# A minibinder at the surface of a bacterial ParA family protein

The binder covers a patch of helices and loops on its target, a bacterial ParA family protein. Leucines, aromatic rings and a proline lie there among lysines, arginines and small polar side chains.

Target sequence: MRQKTKVVAFAGQKGGTGKTTVAVAFASNIHYLLRKKVLVIDVDSPQYSLWTYRNTELNQLNENKKLAKAFEKQRIETYPIINDTIISVPRILDEYRRSNEFDIIIIDTPGTVNIPGYKECLMAVDYIVTPLEAEDMSLTSNLEFISFIINDILNIHGSTLKNYFVFWNKIRKTTNKDFFVEVHKSLVENGINIMDALVEDRVDYQRNVCRSTLFPISSSHQNSGLGHLIKLISKEILKSSTK

Starting binder, 94 residues: MSELDDELFDDFDDDTKEFVNEMKKVAKKYLGIDPTVLEINHLLLEMLYVGQDITQEQLIEMVMNIFEVGDLPEDIKKKLYKKMKKIFDEYLDS

The predicted pose of the binder on its target:
Amino acid sequence: MRQKTKVVAFAGQKGGTGKTTVAVAFASNIHYLLRKKVLVIDVDSPQYSLWTYRNTELNQLNENKKLAKAFEKQRIETYPIINDTIISVPRILDEYRRSNEFDIIIIDTPGTVNIPGYKECLMAVDYIVTPLEAEDMSLTSNLEFISFIINDILNIHGSTLKNYFVFWNKIRKTTNKDFFVEVHKSLVENGINIMDALVEDRVDYQRNVCRSTLFPISSSHQNSGLGHLIKLISKEILKSSTK
Amino acid sequence: MSELDDELFDDFDDDTKEFVNEMKKVAKKYLGIDPTVLEINHLLLEMLYVGQDITQEQLIEMVMNIFEVGDLPEDIKKKLYKKMKKIFDEYLDS
Repeated sequence: MRQKTKVVAFAGQKGGTGKTTVAVAFASNIHYLLRKKVLVIDVDSPQYSLWTYRNTELNQLNENKKLAKAFEKQRIETYPIINDTIISVPRILDEYRRSNEFDIIIIDTPGTVNIPGYKECLMAVDYIVTPLEAEDMSLTSNLEFISFIINDILNIHGSTLKNYFVFWNKIRKTTNKDFFVEVHKSLVENGINIMDALVEDRVDYQRNVCRSTLFPISSSHQNSGLGHLIKLISKEILKSSTK
Repeated sequence: MSELDDELFDDFDDDTKEFVNEMKKVAKKYLGIDPTVLEINHLLLEMLYVGQDITQEQLIEMVMNIFEVGDLPEDIKKKLYKKMKKIFDEYLDS
């Protein structure tokens, strides 16, 4: 395999749980369905909620002896989730890029950008995936973050960032359609890389059917907005991958 | 895809290989298709997630979504459920 490791950060100034759901769903689908070697790095010190959640899932799995035996028997390894400080990320990524052990490394960043090492973390990845919400206060924060990516990370000396991808998140049937269409049109006219996917505001996205680190998202959701987004991200990041 | 499919099959233990082969037989007989090892692995993972309390409606929805087949006659759904549930239960007990 000559494919170089790809590093993807799921990042945003707000909306952390929605972002984390997409990151986990992407990691799990890529690993279990596309059979890519995945590493997840949890840099949300000191809680490390994603790393902790994996351990909770493993404990629950082991409480069902038949399921635990079956999981072990099929030899489908879970992808590793490690924790570390966000400041360590550039060094860690340099080591993993040299070893080329993984197909994809996924970083779920904290919901606050005002911490030491945050910019340097984003400068060390290949791709950033970031949400955009159609709620007034969230939208302003999201747009400021997109501007930060474009002006302060992309194509800056020392940055490895190749591209970024924006997706609409938490879209409801009651969302103001005129406002949404106007904002979307403006973003496209200004050359913002916005993906052709809409992630709905659905309770199921916060449940194990869509947020498990041990299983891909439910087959019933593979064609939902979340499933479609994951397919689009996969296509953009893995498109040079064959076989 | 065919290389990955063969590699995945070869890496499975004997019980998982039997699960795959039995599922291929059932899919051929009742659906007229030959699902890939990757598709059957996807089905196995989802059946493991749900467990032994899996209902006919749940299993048929998985099959339709994963194997990309359209809605099925009720008698076919019942036969598929019976056969696939038995294969799964035997896999868990093996």

All structures and binding effects here are computed, not measured. Each step makes replacements in the parent, the best binder so far, and is judged against it.

## 1. F12H/E39D

The binder's loop residue F12 grazes target Q74, while E39, in helix 3, has no lasting contact. If F12H/E39D is introduced, binding is predicted to improve, and this variant becomes the parent.

H12 hydrogen-bonds to the backbone of target Q74, and D39 forms a salt bridge with target K243. Either new polar link could explain the gain.

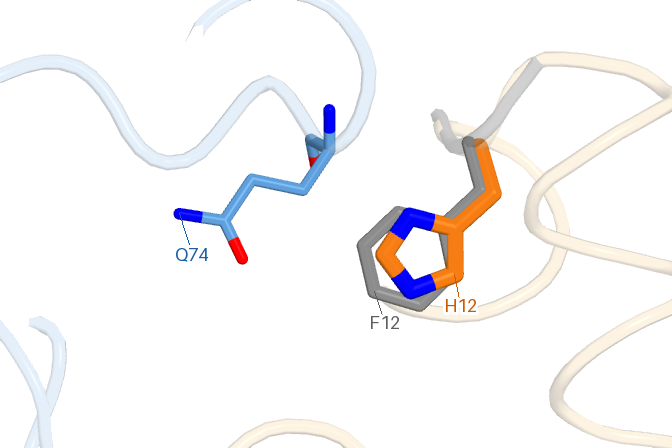
F12H beside target Q74, with the old side chain gray, the new one orange and target residues blue. Dashes in these pictures mark polar contacts in a single prediction; the text follows the consensus of the predictions, so the two can differ.

## 2. D15E/L45Q/Q52E

Binder D15 forms a salt bridge with target K73, and Q52 brushes K66. Binder L45 rests against target Y32, Q74, I76 and F215. Carrying D15E/L45Q/Q52E, the binder is expected to bind far less readily, so the parent stays.

No reliable bound arrangement emerges, leaving no contacts from which to assign blame.

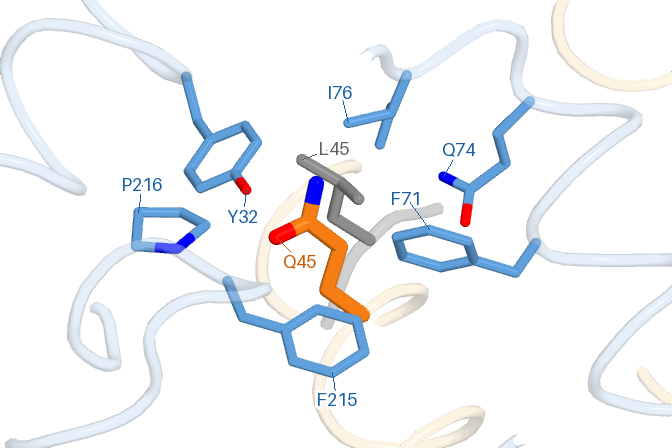
L45Q among target Y32, Q74, I76, F215 and P216.

## 3. H42Y/Q52E

Binder H42, in helix 3, leans on target L33, and Q52 only skims K66. According to the prediction, H42Y/Q52E leaves the binder about as good at holding the target. The parent is kept.

Y42 adds packing against target P216, S219 and Q222, with hydrogen bonds to Q222 and the I217 and S219 backbone. Binder E52 pairs with target K66. Losses elsewhere, including binder H12's hydrogen bond, may offset these gains.

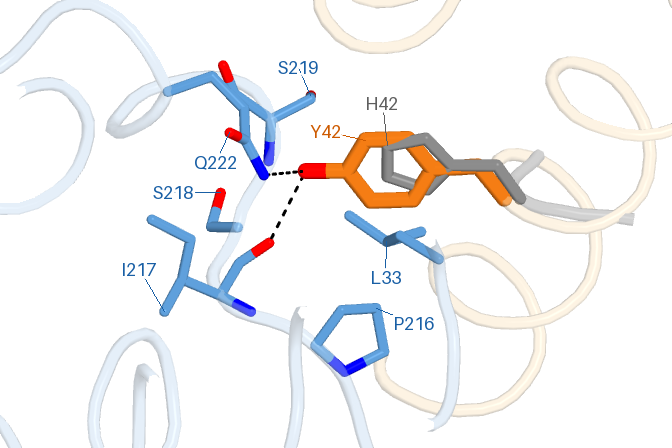
H42Y with target L33, P216, I217, S219 and Q222.

## 4. G51V/I66H/E68Y

Binder G51 lies just within reach of target L67, while I66 and E68 rest on target S219 and K243, respectively. With G51V/I66H/E68Y, modelled binding weakens sharply, and the variant is dropped.

H66 still meets target S219, but V51 and Y68 find no steady partner. Valine may strain a loop suited to glycine, though its effect is not isolated.

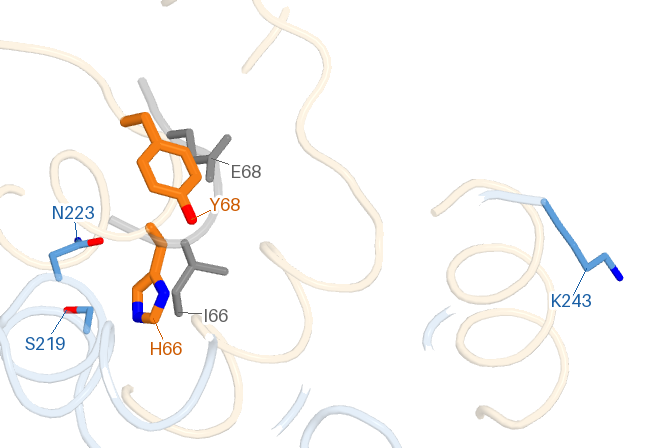
I66H/E68Y near target S219, N223 and K243.

## 5. E61Q/L92E

Binder E61 grazes target S220, and L92, in helix 5, packs against target L67. Bearing E61Q/L92E, the binder is predicted to engage far less readily. The parent stands.

The complex cannot be placed with confidence. Putting a charge into a leucine-to-leucine contact is a plausible cause.

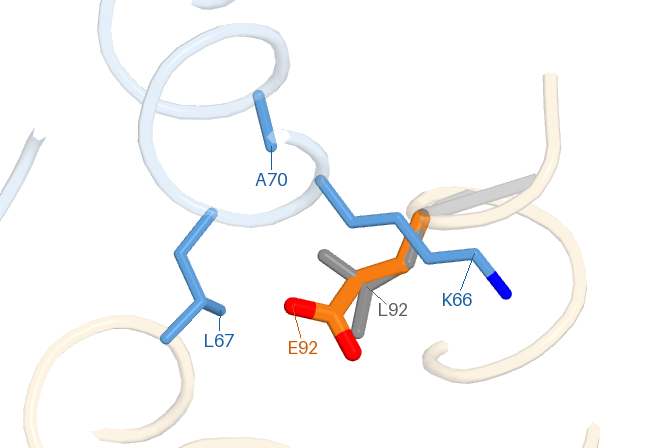
L92E laid onto the parent's pose, near target K66, L67 and A70.

## 6. L38M/M62N

Binder L38 lies against target R35, and M62 brushes S219. The prediction is that L38M/M62N makes the binder much worse at holding the target, so neither is retained.

N62 gains a hydrogen bond to the backbone of target S220, but M38 has no stable contact and binder N41 loses its bond to target R35. Flexible methionine may seat this end of helix 3 less well.

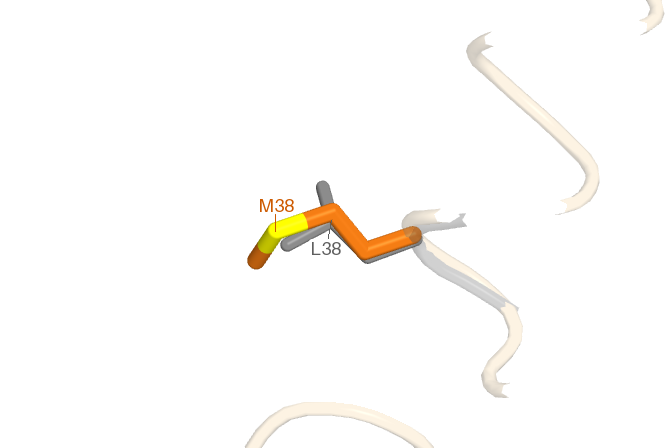
L38M, with the old binder laid onto the new pose and no target residue close enough to draw.

## 7. H12S/L44T/E68D

Binder H12 hydrogen-bonds to the backbone of target Q74, which L44 lightly touches, and binder E68 rests on target K243. If H12S/L44T/E68D is introduced, computed binding weakens. The parent is unchanged.

T44 still only grazes target Q74. S12 and D68 lose their partners, probably because their shorter side chains fall short of them.

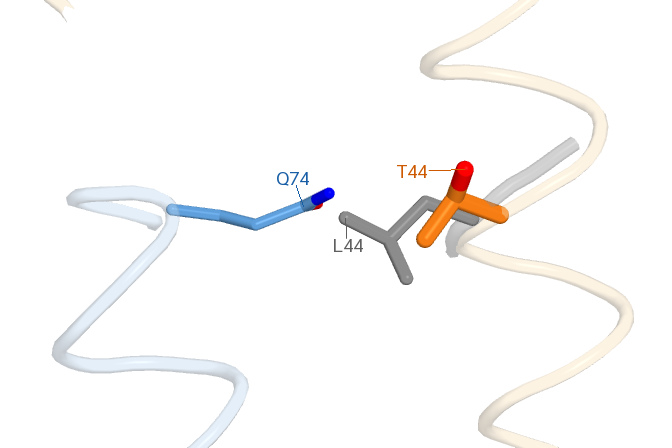
L44T beside target Q74.

## 8. E61L/Y91L

Binder E61 skims target S220. Binder Y91 packs against target A70 and K73 and hydrogen-bonds to K73 through its own backbone. Given E61L/Y91L, the binder is expected to bind much less readily, and the pair is set aside.

L61 has no regular partner, and L91 hardly reaches target K73. A broad ring may suit the lysine's long hydrocarbon stem better than leucine does.

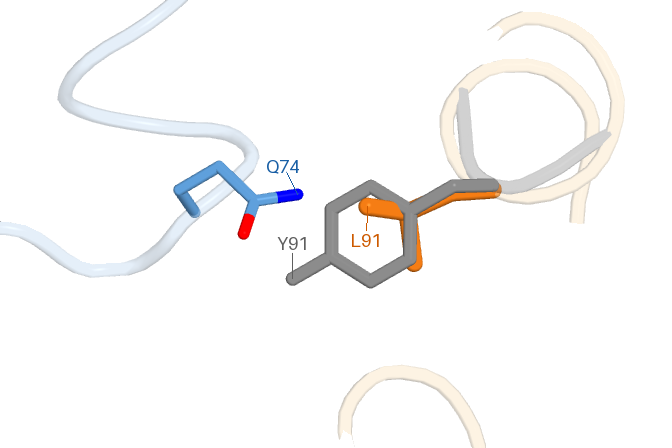
Y91L near target Q74, with the old binder laid onto the new pose.

## 9. E68A/L92V

Binder E68 contacts target K243, and binder L92 contacts target L67. According to the prediction, E68A/L92V leaves the binder far worse at holding the target. The parent remains.

The binder shifts, A68 loses contact, and V92 merely brushes target K66. Valine preserves hydrophobicity, so leucine's length or shape may matter, although the loss at binder position 68 could also contribute.

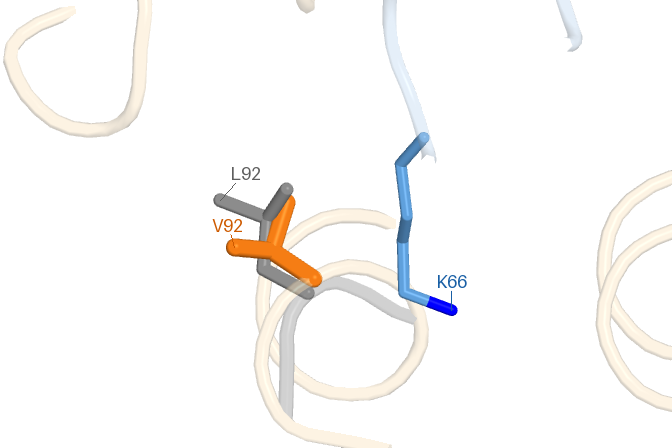
L92V near target K66, with the old binder laid onto the new pose.

## 10. D13G/H42Y/Y49A

Binder D13 rests on target K73, and H42 on L33. Binder Y49 packs against target N208, V209 and F215, and hydrogen-bonds to the V209 backbone. With D13G/H42Y/Y49A, binding is predicted to improve, giving a new parent.

Y42 spans target L33, P216 and S219 and bonds to the I217 and S219 backbone. A49 keeps the contact with target F215, while G13 grazes K73 and R75. Because H42Y brought no net gain in step 3, the smaller residues may help, perhaps by letting the binder settle differently.

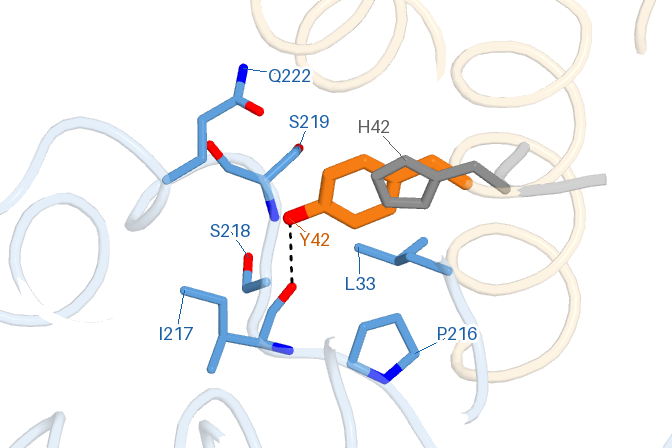
H42Y against target L33, P216, I217, S219 and Q222.

## 11. H12F/L45Q

Binder H12 now packs against target Q74, and L45 against Y32 and P216. Carrying H12F/L45Q, the binder is modelled to bind more readily, and it becomes the parent.

The restored F12 lies against target R35. Q45 keeps the contact with target P216 and hydrogen-bonds to Q74, while binder G13 gains a backbone-to-backbone bond with target K73. Glutamine seems suited to this partly polar site. Its different fate in step 2 may reflect the accompanying replacements or the earlier parent.

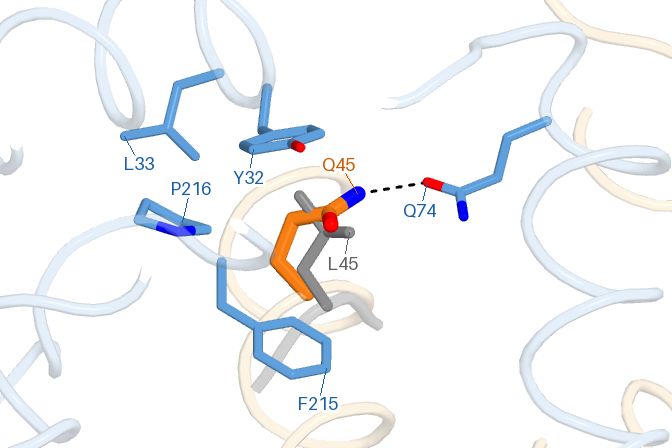
L45Q among target Y32, L33, Q74, F215 and P216.

## 12. D11S/E46D

Binder D11 forms a salt bridge with target R35, and E46 hydrogen-bonds to target S218 and S219. In the prediction, D11S/E46D makes the binder about equally good at holding the target, so the parent is retained.

S11 hydrogen-bonds to target R35, and D46 keeps S219 but loses S218. Shorter polar groups apparently preserve enough of both interactions.

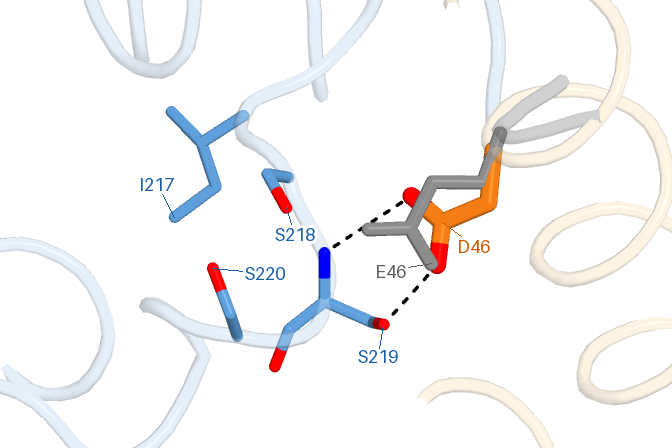
E46D beside target S218 and S219.

## 13. Y42S/Q45R

Binder Y42 covers target L33, P216, S219 and Q222 and bonds to the I217 backbone. Binder Q45 engages target Q74 and P216. If Y42S/Q45R is introduced, predicted binding falls steeply, and the variant is discarded.

R45 hydrogen-bonds to target Q74 and the L214 backbone, but S42 scarcely reaches L33. Losing the ring's broad packing is a likely cost, though arginine may also fit poorly.

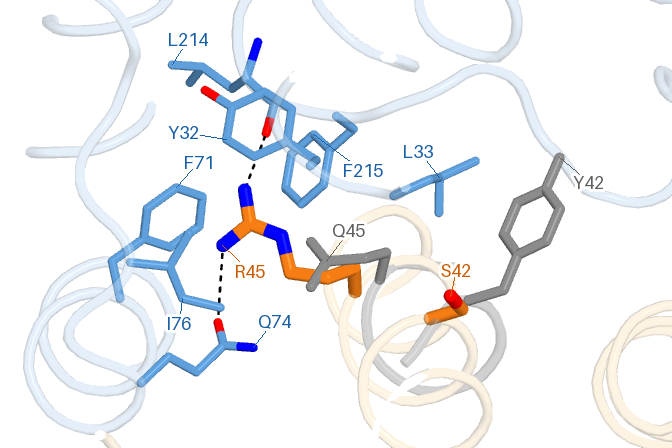
Y42S/Q45R with target Y32, L33, Q74, L214 and F215.

## 14. F12L/N41Y

Binder F12 lies against target R35, and N41 hydrogen-bonds to the backbone of target Y32 and L33. Bearing F12L/N41Y, the binder is expected to bind far less readily. The parent stays.

L12 only brushes target Q74 and R75, and Y41 trades the backbone bonds for packing on I76. Binder L8 and D11 lose packing on target L34 and R35, respectively, suggesting that this whole edge loosens.

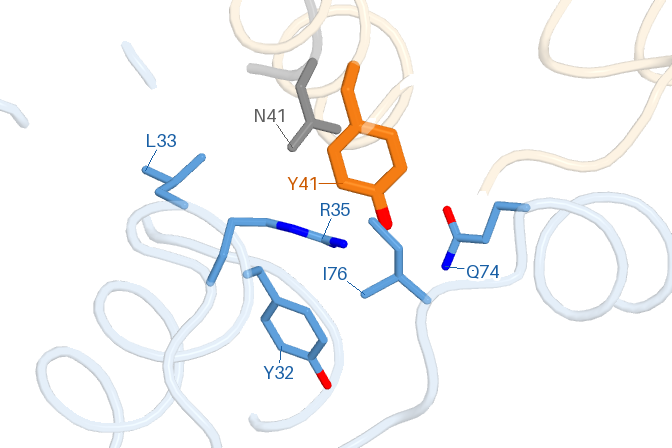
N41Y near target Y32, L33, R35, Q74 and I76.

## 15. Q45D/L92A

Binder Q45 bonds to target Q74 and rests on P216, while L92 lightly touches target K66, A70 and K73. According to the prediction, Q45D/L92A makes the binder much worse at holding the target, and it is not kept.

No trustworthy complex results. Aspartate may be too short or costly to bury, or leucine may be needed to support binder helix 5.

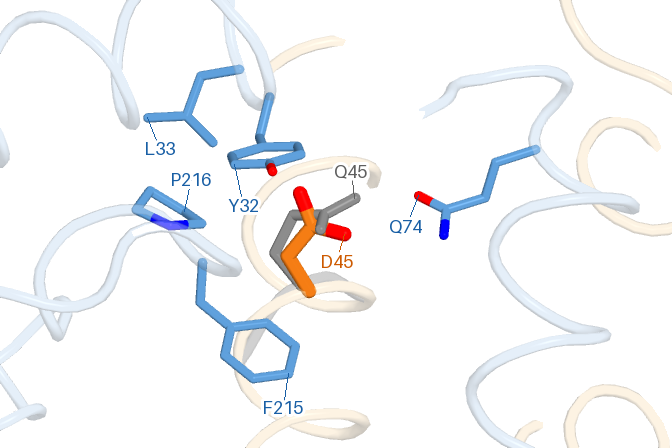
Q45D laid onto the parent's pose, near target Y32, L33, Q74, F215 and P216.

## What the target asks of a binder

The best design comes from step 11 and differs from the start by D13G/E39D/H42Y/L45Q/Y49A. It is predicted to bind far better than the starting binder, with a confidently modelled interface.

Final sequence: MSELDDELFDDFGDDTKEFVNEMKKVAKKYLGIDPTVLDINYLLQEMLAVGQDITQEQLIEMVMNIFEVGDLPEDIKKKLYKKMKKIFDEYLDS

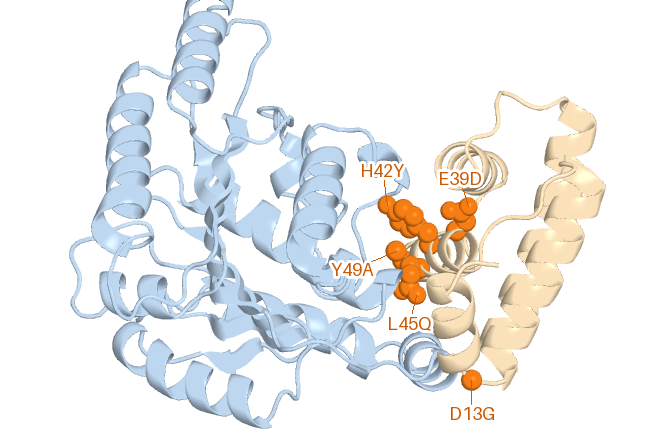
The final complex, with the target pale blue, the binder pale orange and side chains that differ from the start as orange spheres.

The predictions favor an interface built around binder helix 3. Y42 lays a ring across target L33 and P216, N41 offers a small amide to the Y32 and L33 backbone, and Q45 offers a longer one to Q74. Either glutamate or aspartate at binder position 46 serves target S219, and alanine suffices at 49 against F215.

At the edges, they favor binder F12 and a polar residue at 11 beside target R35, and binder G13 and Y91 beside target K73. Binder L38 and L92 are worth keeping, as every variant altering either is predicted to bind far worse.

Replacements to avoid include shrinking binder Y42 or Y91, enlarging N41, and charging position 45. Since no replacement is tested alone, these preferences remain inferences from combinations.